# Side-chain swaps in a nanobody against a Rap1a domain protein

The target was a bacterial Rap1a immunity protein domain-containing protein.

Target sequence: MLITRTYLAVATFLAISMVGTVQASLTTGNDLMQHCISAPDSFCAGYIGGVIDTSHAMFCFPPDATKRQIINITIMYLRDHPEKLDLYAPSLVINAMRAAFPCKDGR

Starting nanobody, numbered sequentially rather than by an antibody scheme: DVQLQESGGGLVQAGGSLRLSCAASGSIDSLFIMGWWRQAPGKEREFVARITKSGDILLADSVKGRFTISIDSAENTLALQMNRLKPEDTAVYYCFAVDKGMYWGQGTQVTVSS

Modelled complex:
């Protein structure tokens, strides 16, 4: 009676855990313009609304200003300044709003 | 879409008066906002005055009591009456309008000599 020891080769499956590197990317004027052209009432409106909510003290809306006007002013600003579209999107929104809706302190 | 043309700039002595006008290509009464920004050489632009379609007026603190903004519907023009002018008022004055977007005129020079 020959007892043959068979070595069980443990096949180590190399499970490559993709630890996904989340590359933090800032929203640029190009990114915002692309969203605003394709779907102005979704991401575009929410993004602009969020910037305005955090920066409200920097501009002065008259009582009858509308969300539609704010979105359209931002879209037109982005279209008219293609040289700025690599810049940070919140600063572009702020600059557009300050030009259209100034405050009495002149800034 | 909206074309704006300023007029009435020039040279004036300190304490004097000047009236700027801005002609609009469409009905001025349909525009949401009209107003004036100014820019002196080497300075950031400065808000001067605006009027809304509903007649709400905002004047910058630096010009309050000296400047008056109005719309002339018959002439289809925006006006800026500038009284008690100071050398600090020397700038290029730009008419602007807000409707669908924001529109600018070419500017008119105002120079106030001491």
């Amino acid at each position: 009676m020959l007892i043959t020891r068979t070595y069980l080769a443990v096949a180590t499956f190399l499970a490559i855990s993709m630890v996904g590197t989340v590359q933090a990317s800032l929203t640029t004027g190009n990114d915002l313009m692309q969203h605003c052209i394709s779907a102005p009432d979704s991401f575009c409106a929410g993004y602009i609304g969020g910037v305005i909510d955090t920066s409200h003290a920097m501009f002065c809306f008259p009582p009858d200003a509308t969300k539609r006007q704010i979105i359209n002013i931002t879209i037109m600003y982005l279209r008219d300044h293609p040289e700025k579209l690599d810049l940070y999107a919140p600063s572009l929104v702020i600059n557009a709003m300050r030009a259209a809706f100034p405050c009495k302190d002149g800034r | 879409d909206v074309q704006l043309q300023e007029s009435g700039g020039g040279l004036v002595q300190a304490g004097g008066s000047l009236r700027l006008s801005c002609a609009a290509s469409g009905s001025i009464d349909s525009l949401f906002i009209m107003g004036w920004w100014r820019q002196a050489p080497g300075k950031e632009r400065e808000f001067v005055a605006r009027i809304t379609k509903s007649g709400d007026i905002l004047l910058a603190d630096s010009v309050k009591g000296r400047f008056t903004i109005s719309i002339d519907s018959a002439e289809n023009t925006l006006a800026l009456q500038m009284n008690r002018l100071k050398p600090e008022d020397t700038a290029v004055y730009y008419c602007f309008a807000v409707d669908k977007g924001m529109y600018w005129g070419q500017g008119t020079q105002v120079t106030v000599s001491s």

All structures and binding effects here were model predictions, and experiments might show otherwise.

## Round 1: K100N

K100N, in CDR3, was flagged for a predicted affinity gain. The lysine had only grazed target Q69, N72 and I73, whereas the asparagine made a backbone hydrogen bond to target N72. Binder W37 also picked up packing on target R98. A shorter, uncharged side chain may have let the loop settle against the target helix. This variant became the working design.

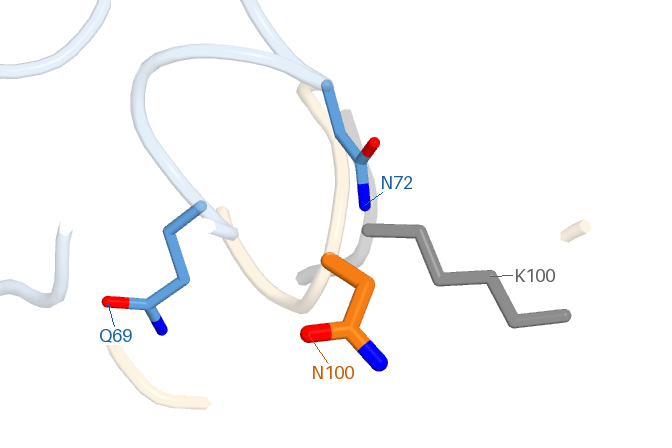
Binder swap K100N beside target Q69 and N72, with the old side chain in gray, the new one in orange and target residues in blue. Only one of the repeated predictions is pictured each time, with dashes for its possible hydrogen bonds; only those that persist from model to model count as bonds in the text.

## Round 2: L58N

Predicted engagement of the target waned sharply with L58N, in CDR2. The leucine had rested on target C103 and K104, and with asparagine the binder could not be placed reliably. The two side chains are similar in size, which suggested that leucine's nonpolar surface mattered. The swap was dropped.

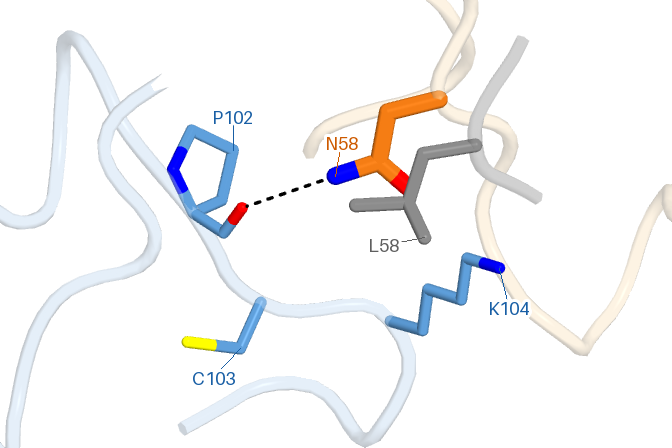
Binder swap L58N with target P102, C103 and K104.

## Round 3: F96W

Next came F96W, in CDR3, which raised predicted affinity relative to the working design. Phenylalanine had scarcely reached target A99 and A100. Tryptophan packed against target A100 and P102 and hydrogen-bonded to the backbone of target A99. Its larger ring carries an NH donor that phenylalanine lacks, a likely source of the gain.

Elsewhere, binder F32 gained packing on target F101, binder D56 settled on target P63, and binder S54 hydrogen-bonded to target D64. Binder I33 left target P62, while binder W37 lost its packing on target R98 and its own bond to the target A99 backbone. F96W was carried forward.

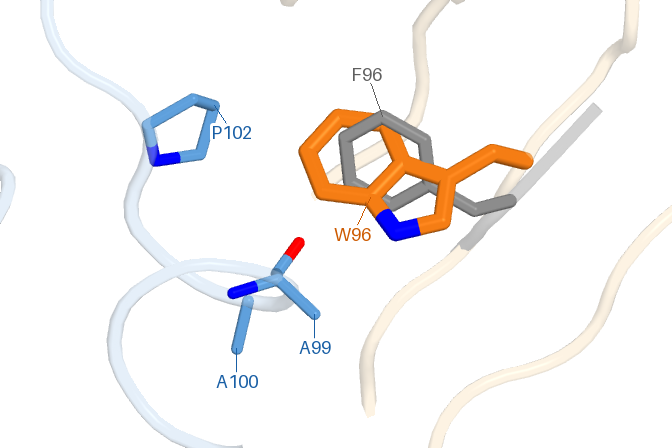
Binder swap F96W with target A99, A100 and P102.

## Round 4: S54N and L58T

With S54N and L58T in CDR2, the binder was predicted to bind worse. Asparagine preserved the hydrogen bond to target D64, but threonine only brushed target K104, where leucine had packed. Binder D56 came off target P63, and a salt bridge between binder D61 and target K104 was lost. Reduced packing at position 58 was a plausible cause, though the swaps were not tested separately. Neither was kept.

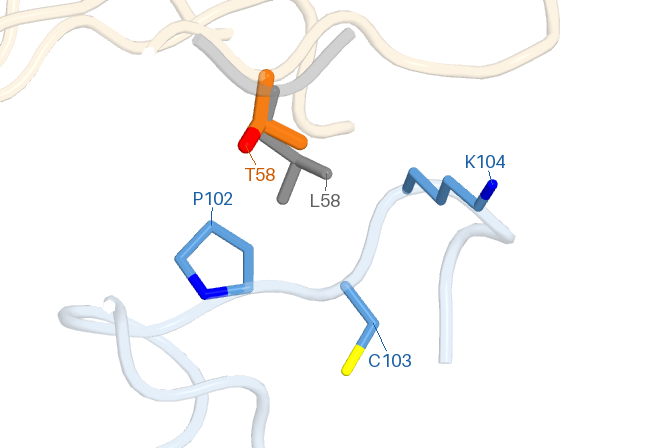
Binder swap L58T with target P102, C103 and K104.

## Round 5: R50K

R50K, in CDR2, was flagged for a large predicted affinity loss. Arginine had made only glancing contact with target P62, yet the lysine variant had no dependable binding pose. So light a contact did not explain the result, although positive charge alone was evidently insufficient. Arginine stayed.

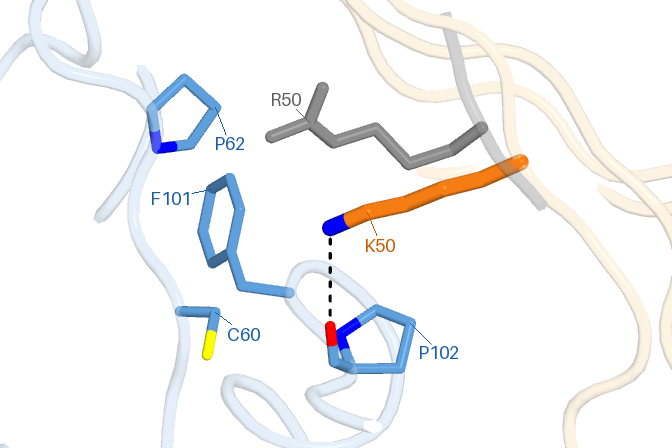
Binder swap R50K with target C60, P62, F101 and P102.

## Round 6: L59N

Modelled engagement persisted essentially unchanged with L59N, in CDR2. Both leucine and asparagine barely reached target K104, so there was probably little interaction to gain or lose. The working design kept its leucine.

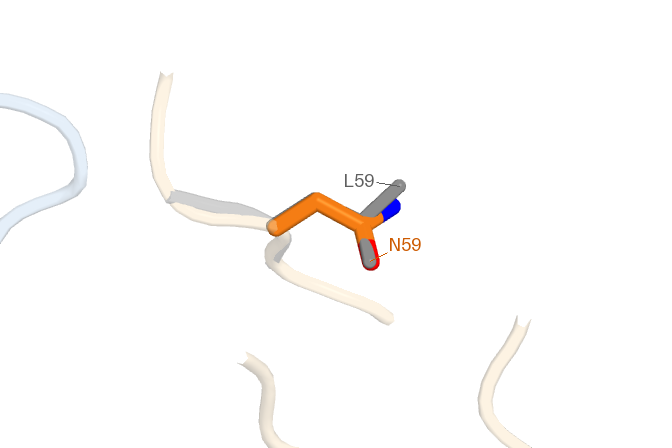
Binder swap L59N, with no target residue close enough to be drawn.

## Round 7: N100S and M102I

The CDR3 swaps N100S and M102I together raised computed affinity above that of the working design. Serine lightly touched target N72, I73 and M76, as the asparagine had by this stage. Isoleucine retained methionine's packing on target A96, A99 and A100 but exchanged target Y77 for I73.

A branched, less flexible side chain may have suited this alanine-rich helical surface, but neither swap could be credited alone. Both were carried forward.

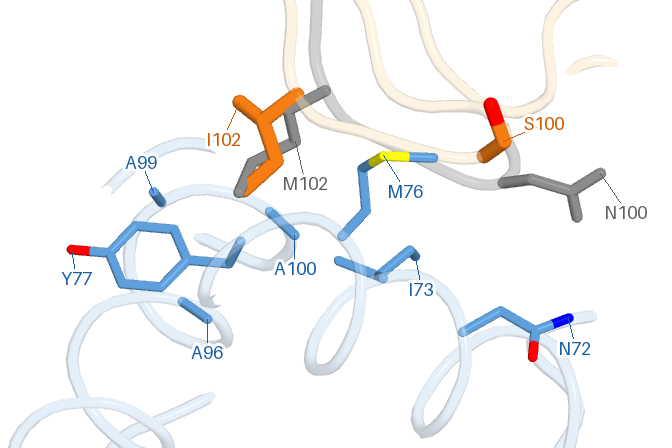
Binder swaps M102I and N100S with target N72, I73, M76, Y77, A96, A99 and A100.

## Round 8: G101Y

With G101Y in CDR3, the binder was expected to bind worse. Glycine had skimmed target M76, while tyrosine packed against target M76 and D80. Binder F47 also gained packing on target C103 and G106, but binder D61 lost its salt bridge to target K104. Accommodating the bulky ring may have shifted the binder at a cost that the added contacts did not repay. The swap was dropped.

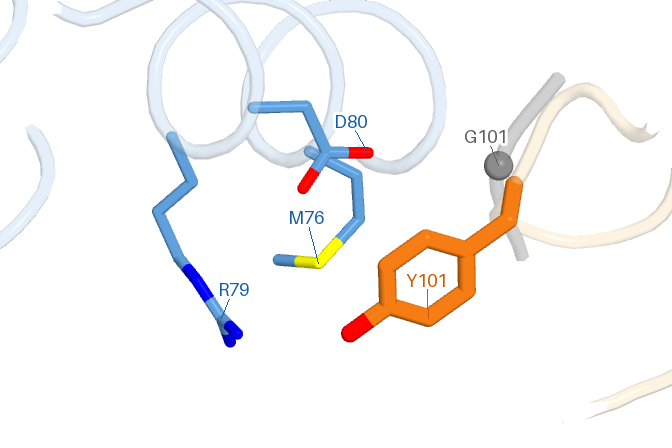
Binder swap G101Y with target M76, R79 and D80.

## Round 9: G101P

G101P was flagged as making little difference to predicted affinity. Proline lay against target M76 more fully than glycine had, and binder S100 gained packing on target N72, while binder F32 lost its packing on target P62. These changes may have offset one another. Glycine stayed in the working design.

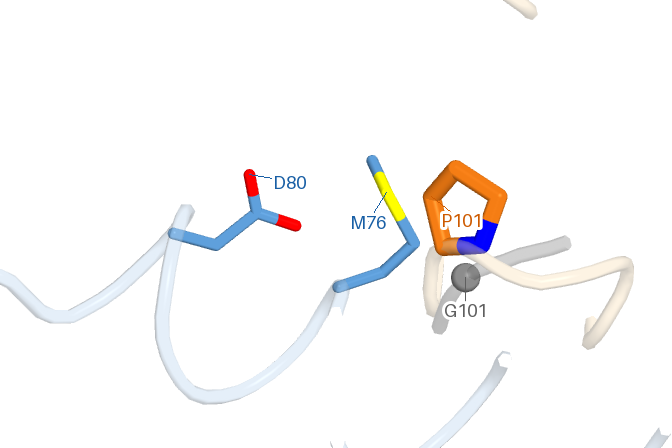
Binder swap G101P with target M76 and D80.

## Round 10: L59V

Predicted engagement held about steady with L59V. Valine, like leucine, made only marginal contact with target K104. Together with the earlier asparagine, this suggested a peripheral position that tolerated both polar and nonpolar side chains. The swap was not adopted.

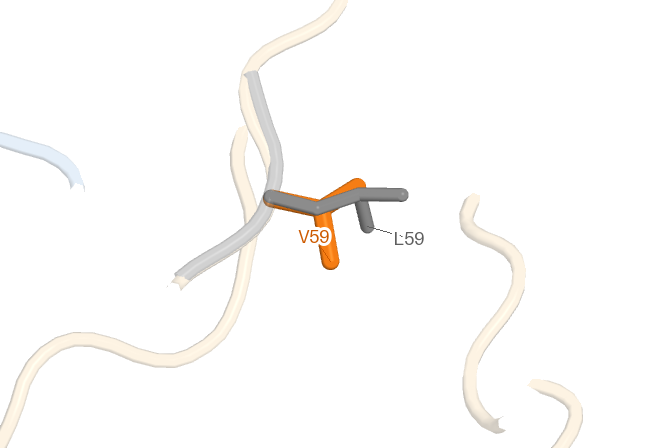
Binder swap L59V, with no target residue near enough to appear.

## Round 11: I33S

The next swap, I33S in CDR1, lowered predicted affinity relative to the working design. Isoleucine had leaned on target F101, whereas serine found no lasting contact. Binder D56 also lost its packing on target P63, and binder D61 its salt bridge to target K104. Serine was probably too small and polar to cover the aromatic ring. Isoleucine was retained.

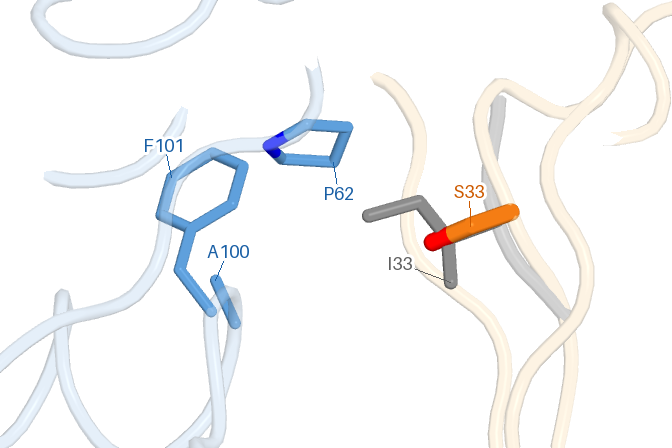
Binder swap I33S with target P62, A100 and F101.

## Round 12: F32R

With F32R in CDR1, the binder was predicted to bind far worse. Phenylalanine had nestled among target P62, D64, A65, Q69 and F101, and the arginine variant yielded no trustworthy pose. Despite the nearby acidic target D64, a flexible, charged side chain apparently could not replace the ring. The swap was dropped.

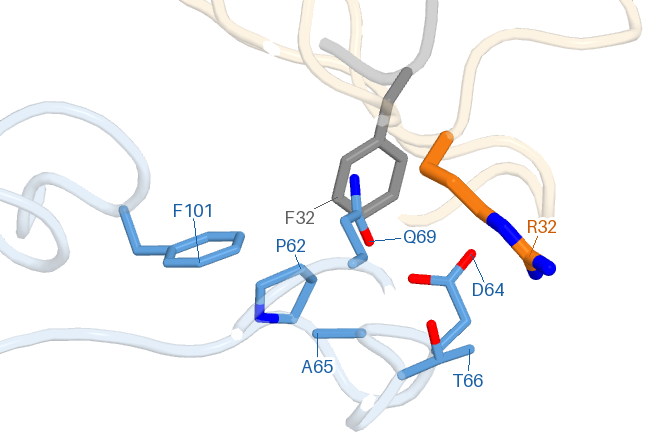
Binder swap F32R with target P62, D64, A65, T66, Q69 and F101.

## Round 13: W96I

W96I was flagged for a predicted affinity loss. Isoleucine only grazed target A99, giving up tryptophan's hydrogen bond to that backbone and its packing on target A100 and P102. Binder W37 gained packing on target R98, and binder F47 and L58 on target C103, but binder D56 left target P63 and binder D61 lost its salt bridge. As in round 3, the site appeared to favor a broad ring with a donor. Tryptophan stayed.

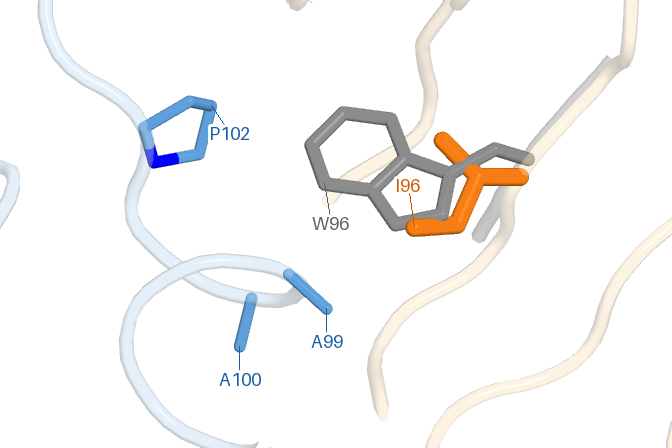
Binder swap W96I with target A99, A100 and P102.

## Round 14: D56I

Computed engagement fell steeply with D56I, in CDR2. Isoleucine sat against target P63, as aspartate had. Binder F47 gained packing on target C103, while binder W37 came off target A99 and binder D61 lost its salt bridge to target K104. The local contacts did not explain so large a drop, though aspartate may have helped shape the loop. The swap was discarded.

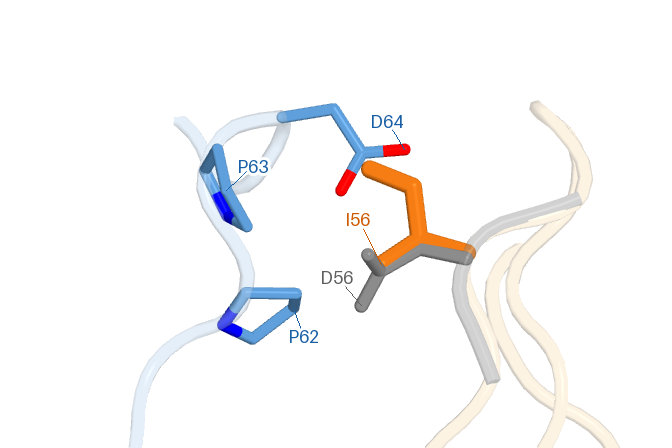
Binder swap D56I with target P62, P63 and D64.

## Round 15: W96M and S100L

Taken together, W96M and S100L lowered modelled affinity relative to the working design. Methionine scarcely touched target A99 and reproduced neither tryptophan's hydrogen bond nor its packing on target A100 and P102. Leucine, like serine, only skimmed target N72, I73 and M76. The contacts pointed toward position 96, consistent with round 13, but a cost from leucine could not be excluded. Neither swap was kept.

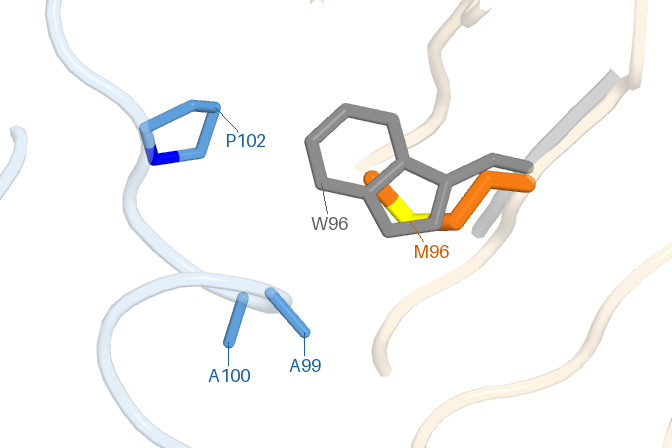
Binder swap W96M with target A99, A100 and P102.

## Round 16: T52N and L58W

With T52N and L58W in CDR2, the binder was expected to bind far worse. Threonine had packed against target P62 and leucine against target K104, and the variant could not be positioned with any certainty. Added polarity at position 52, excess bulk at position 58, or both may have been responsible. Both swaps were dropped.

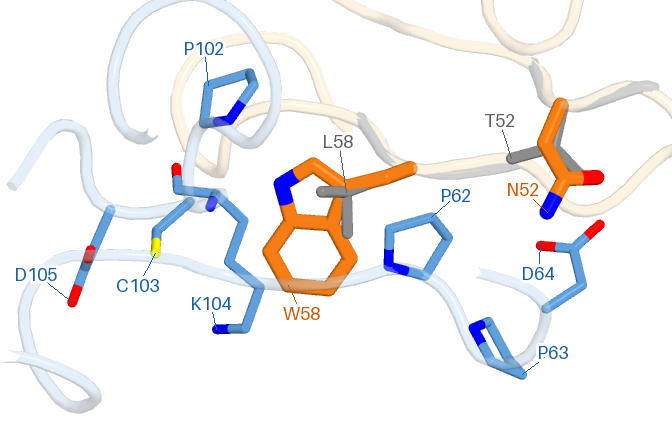
Binder swaps L58W and T52N, laid onto the earlier design's pose, with target P62, P63, D64, P102, C103, K104 and D105.

## Round 17: R50M

R50M was flagged for a large loss of predicted affinity. Arginine had barely met target P62, but methionine, like lysine before it, left the binding pose unresolved. Since neither a long neutral chain nor another cation sufficed, arginine's guanidinium group may have had a structural role that the target contacts did not reveal. Arginine was retained.

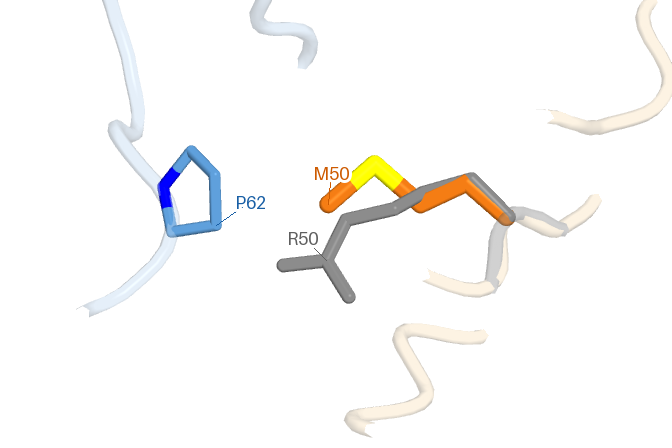
Binder swap R50M, laid onto the earlier design's pose, with target P62.

## Round 18: F32Y and I33T

Predicted engagement waned greatly with F32Y and I33T in CDR1. Tyrosine still packed on target P62, Q69 and F101, and traded packing on target D64 and A65 for a hydrogen bond to D64. Threonine lost isoleucine's hold on target F101 and made no stable contact. Binder R50 gained packing on target P62, while binder D56 left target P63.

Adding hydroxyl groups to a largely nonpolar patch may have been costly, though the share due to each swap was unknown. Neither was kept.

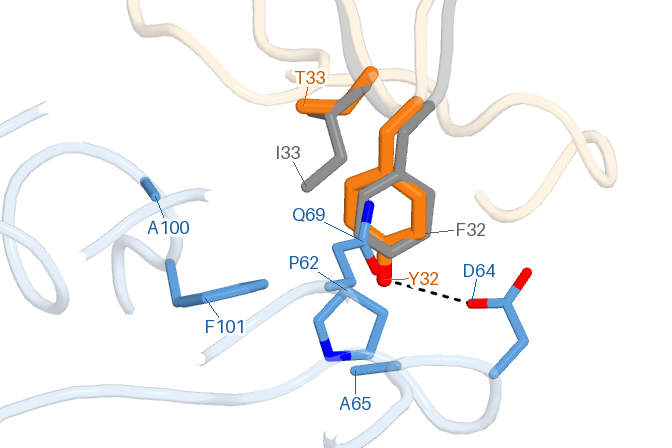
Binder swaps F32Y and I33T with target P62, D64, A65, Q69, A100 and F101.

## Final design: F96W, K100S and M102I

The best design was the one reached in round 7, carrying F96W, K100S (by way of asparagine) and M102I. It was predicted to bind far better than the starting nanobody, and its interface was modelled with confidence.

Final sequence: DVQLQESGGGLVQAGGSLRLSCAASGSIDSLFIMGWWRQAPGKEREFVARITKSGDILLADSVKGRFTISIDSAENTLALQMNRLKPEDTAVYYCWAVDSGIYWGQGTQVTVSS

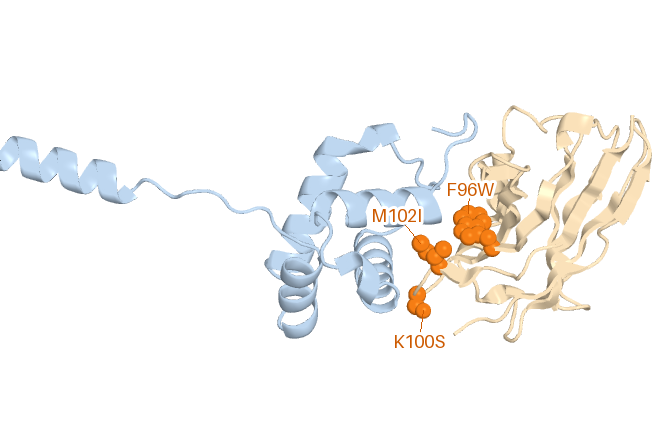
The whole final complex, with the target in pale blue, the binder in pale orange and the side chains that differ from the start as orange spheres.

## What this target wants from a binder

In CDR3, the predictions favored tryptophan at binder position 96, bonding to the backbone of target A99 and covering target A100 and P102. Branched nonpolar side chains, binder V98 and I102, lay on the helical surface around target I73 and A100. The improved designs had a short polar residue at binder position 100.

Around target P62 and F101, the predictions favored a nonpolar aromatic ring at binder position 32 and an aliphatic side chain at 33. In CDR2 they favored keeping R50, D56 and the medium-sized, nonpolar L58, with binder T52 resting on target P62 and binder S54 bonding to target D64. The framework took part too, although it was never varied: binder W37 and F47 packed on target P102, and binder D61 held target K104 through a backbone hydrogen bond and a salt bridge. That bridge disappeared in several weaker variants.

The predictions argued against smaller side chains at binder position 96, polar replacements in the 32–33 pair or at 58, isoleucine at 56 and a bulky ring at 101. Position 59 tolerated both swaps tried. Contact alone was an unreliable guide: binder Y101 added packing yet lowered predicted affinity, while binder R50 hardly touched the target yet tolerated neither replacement.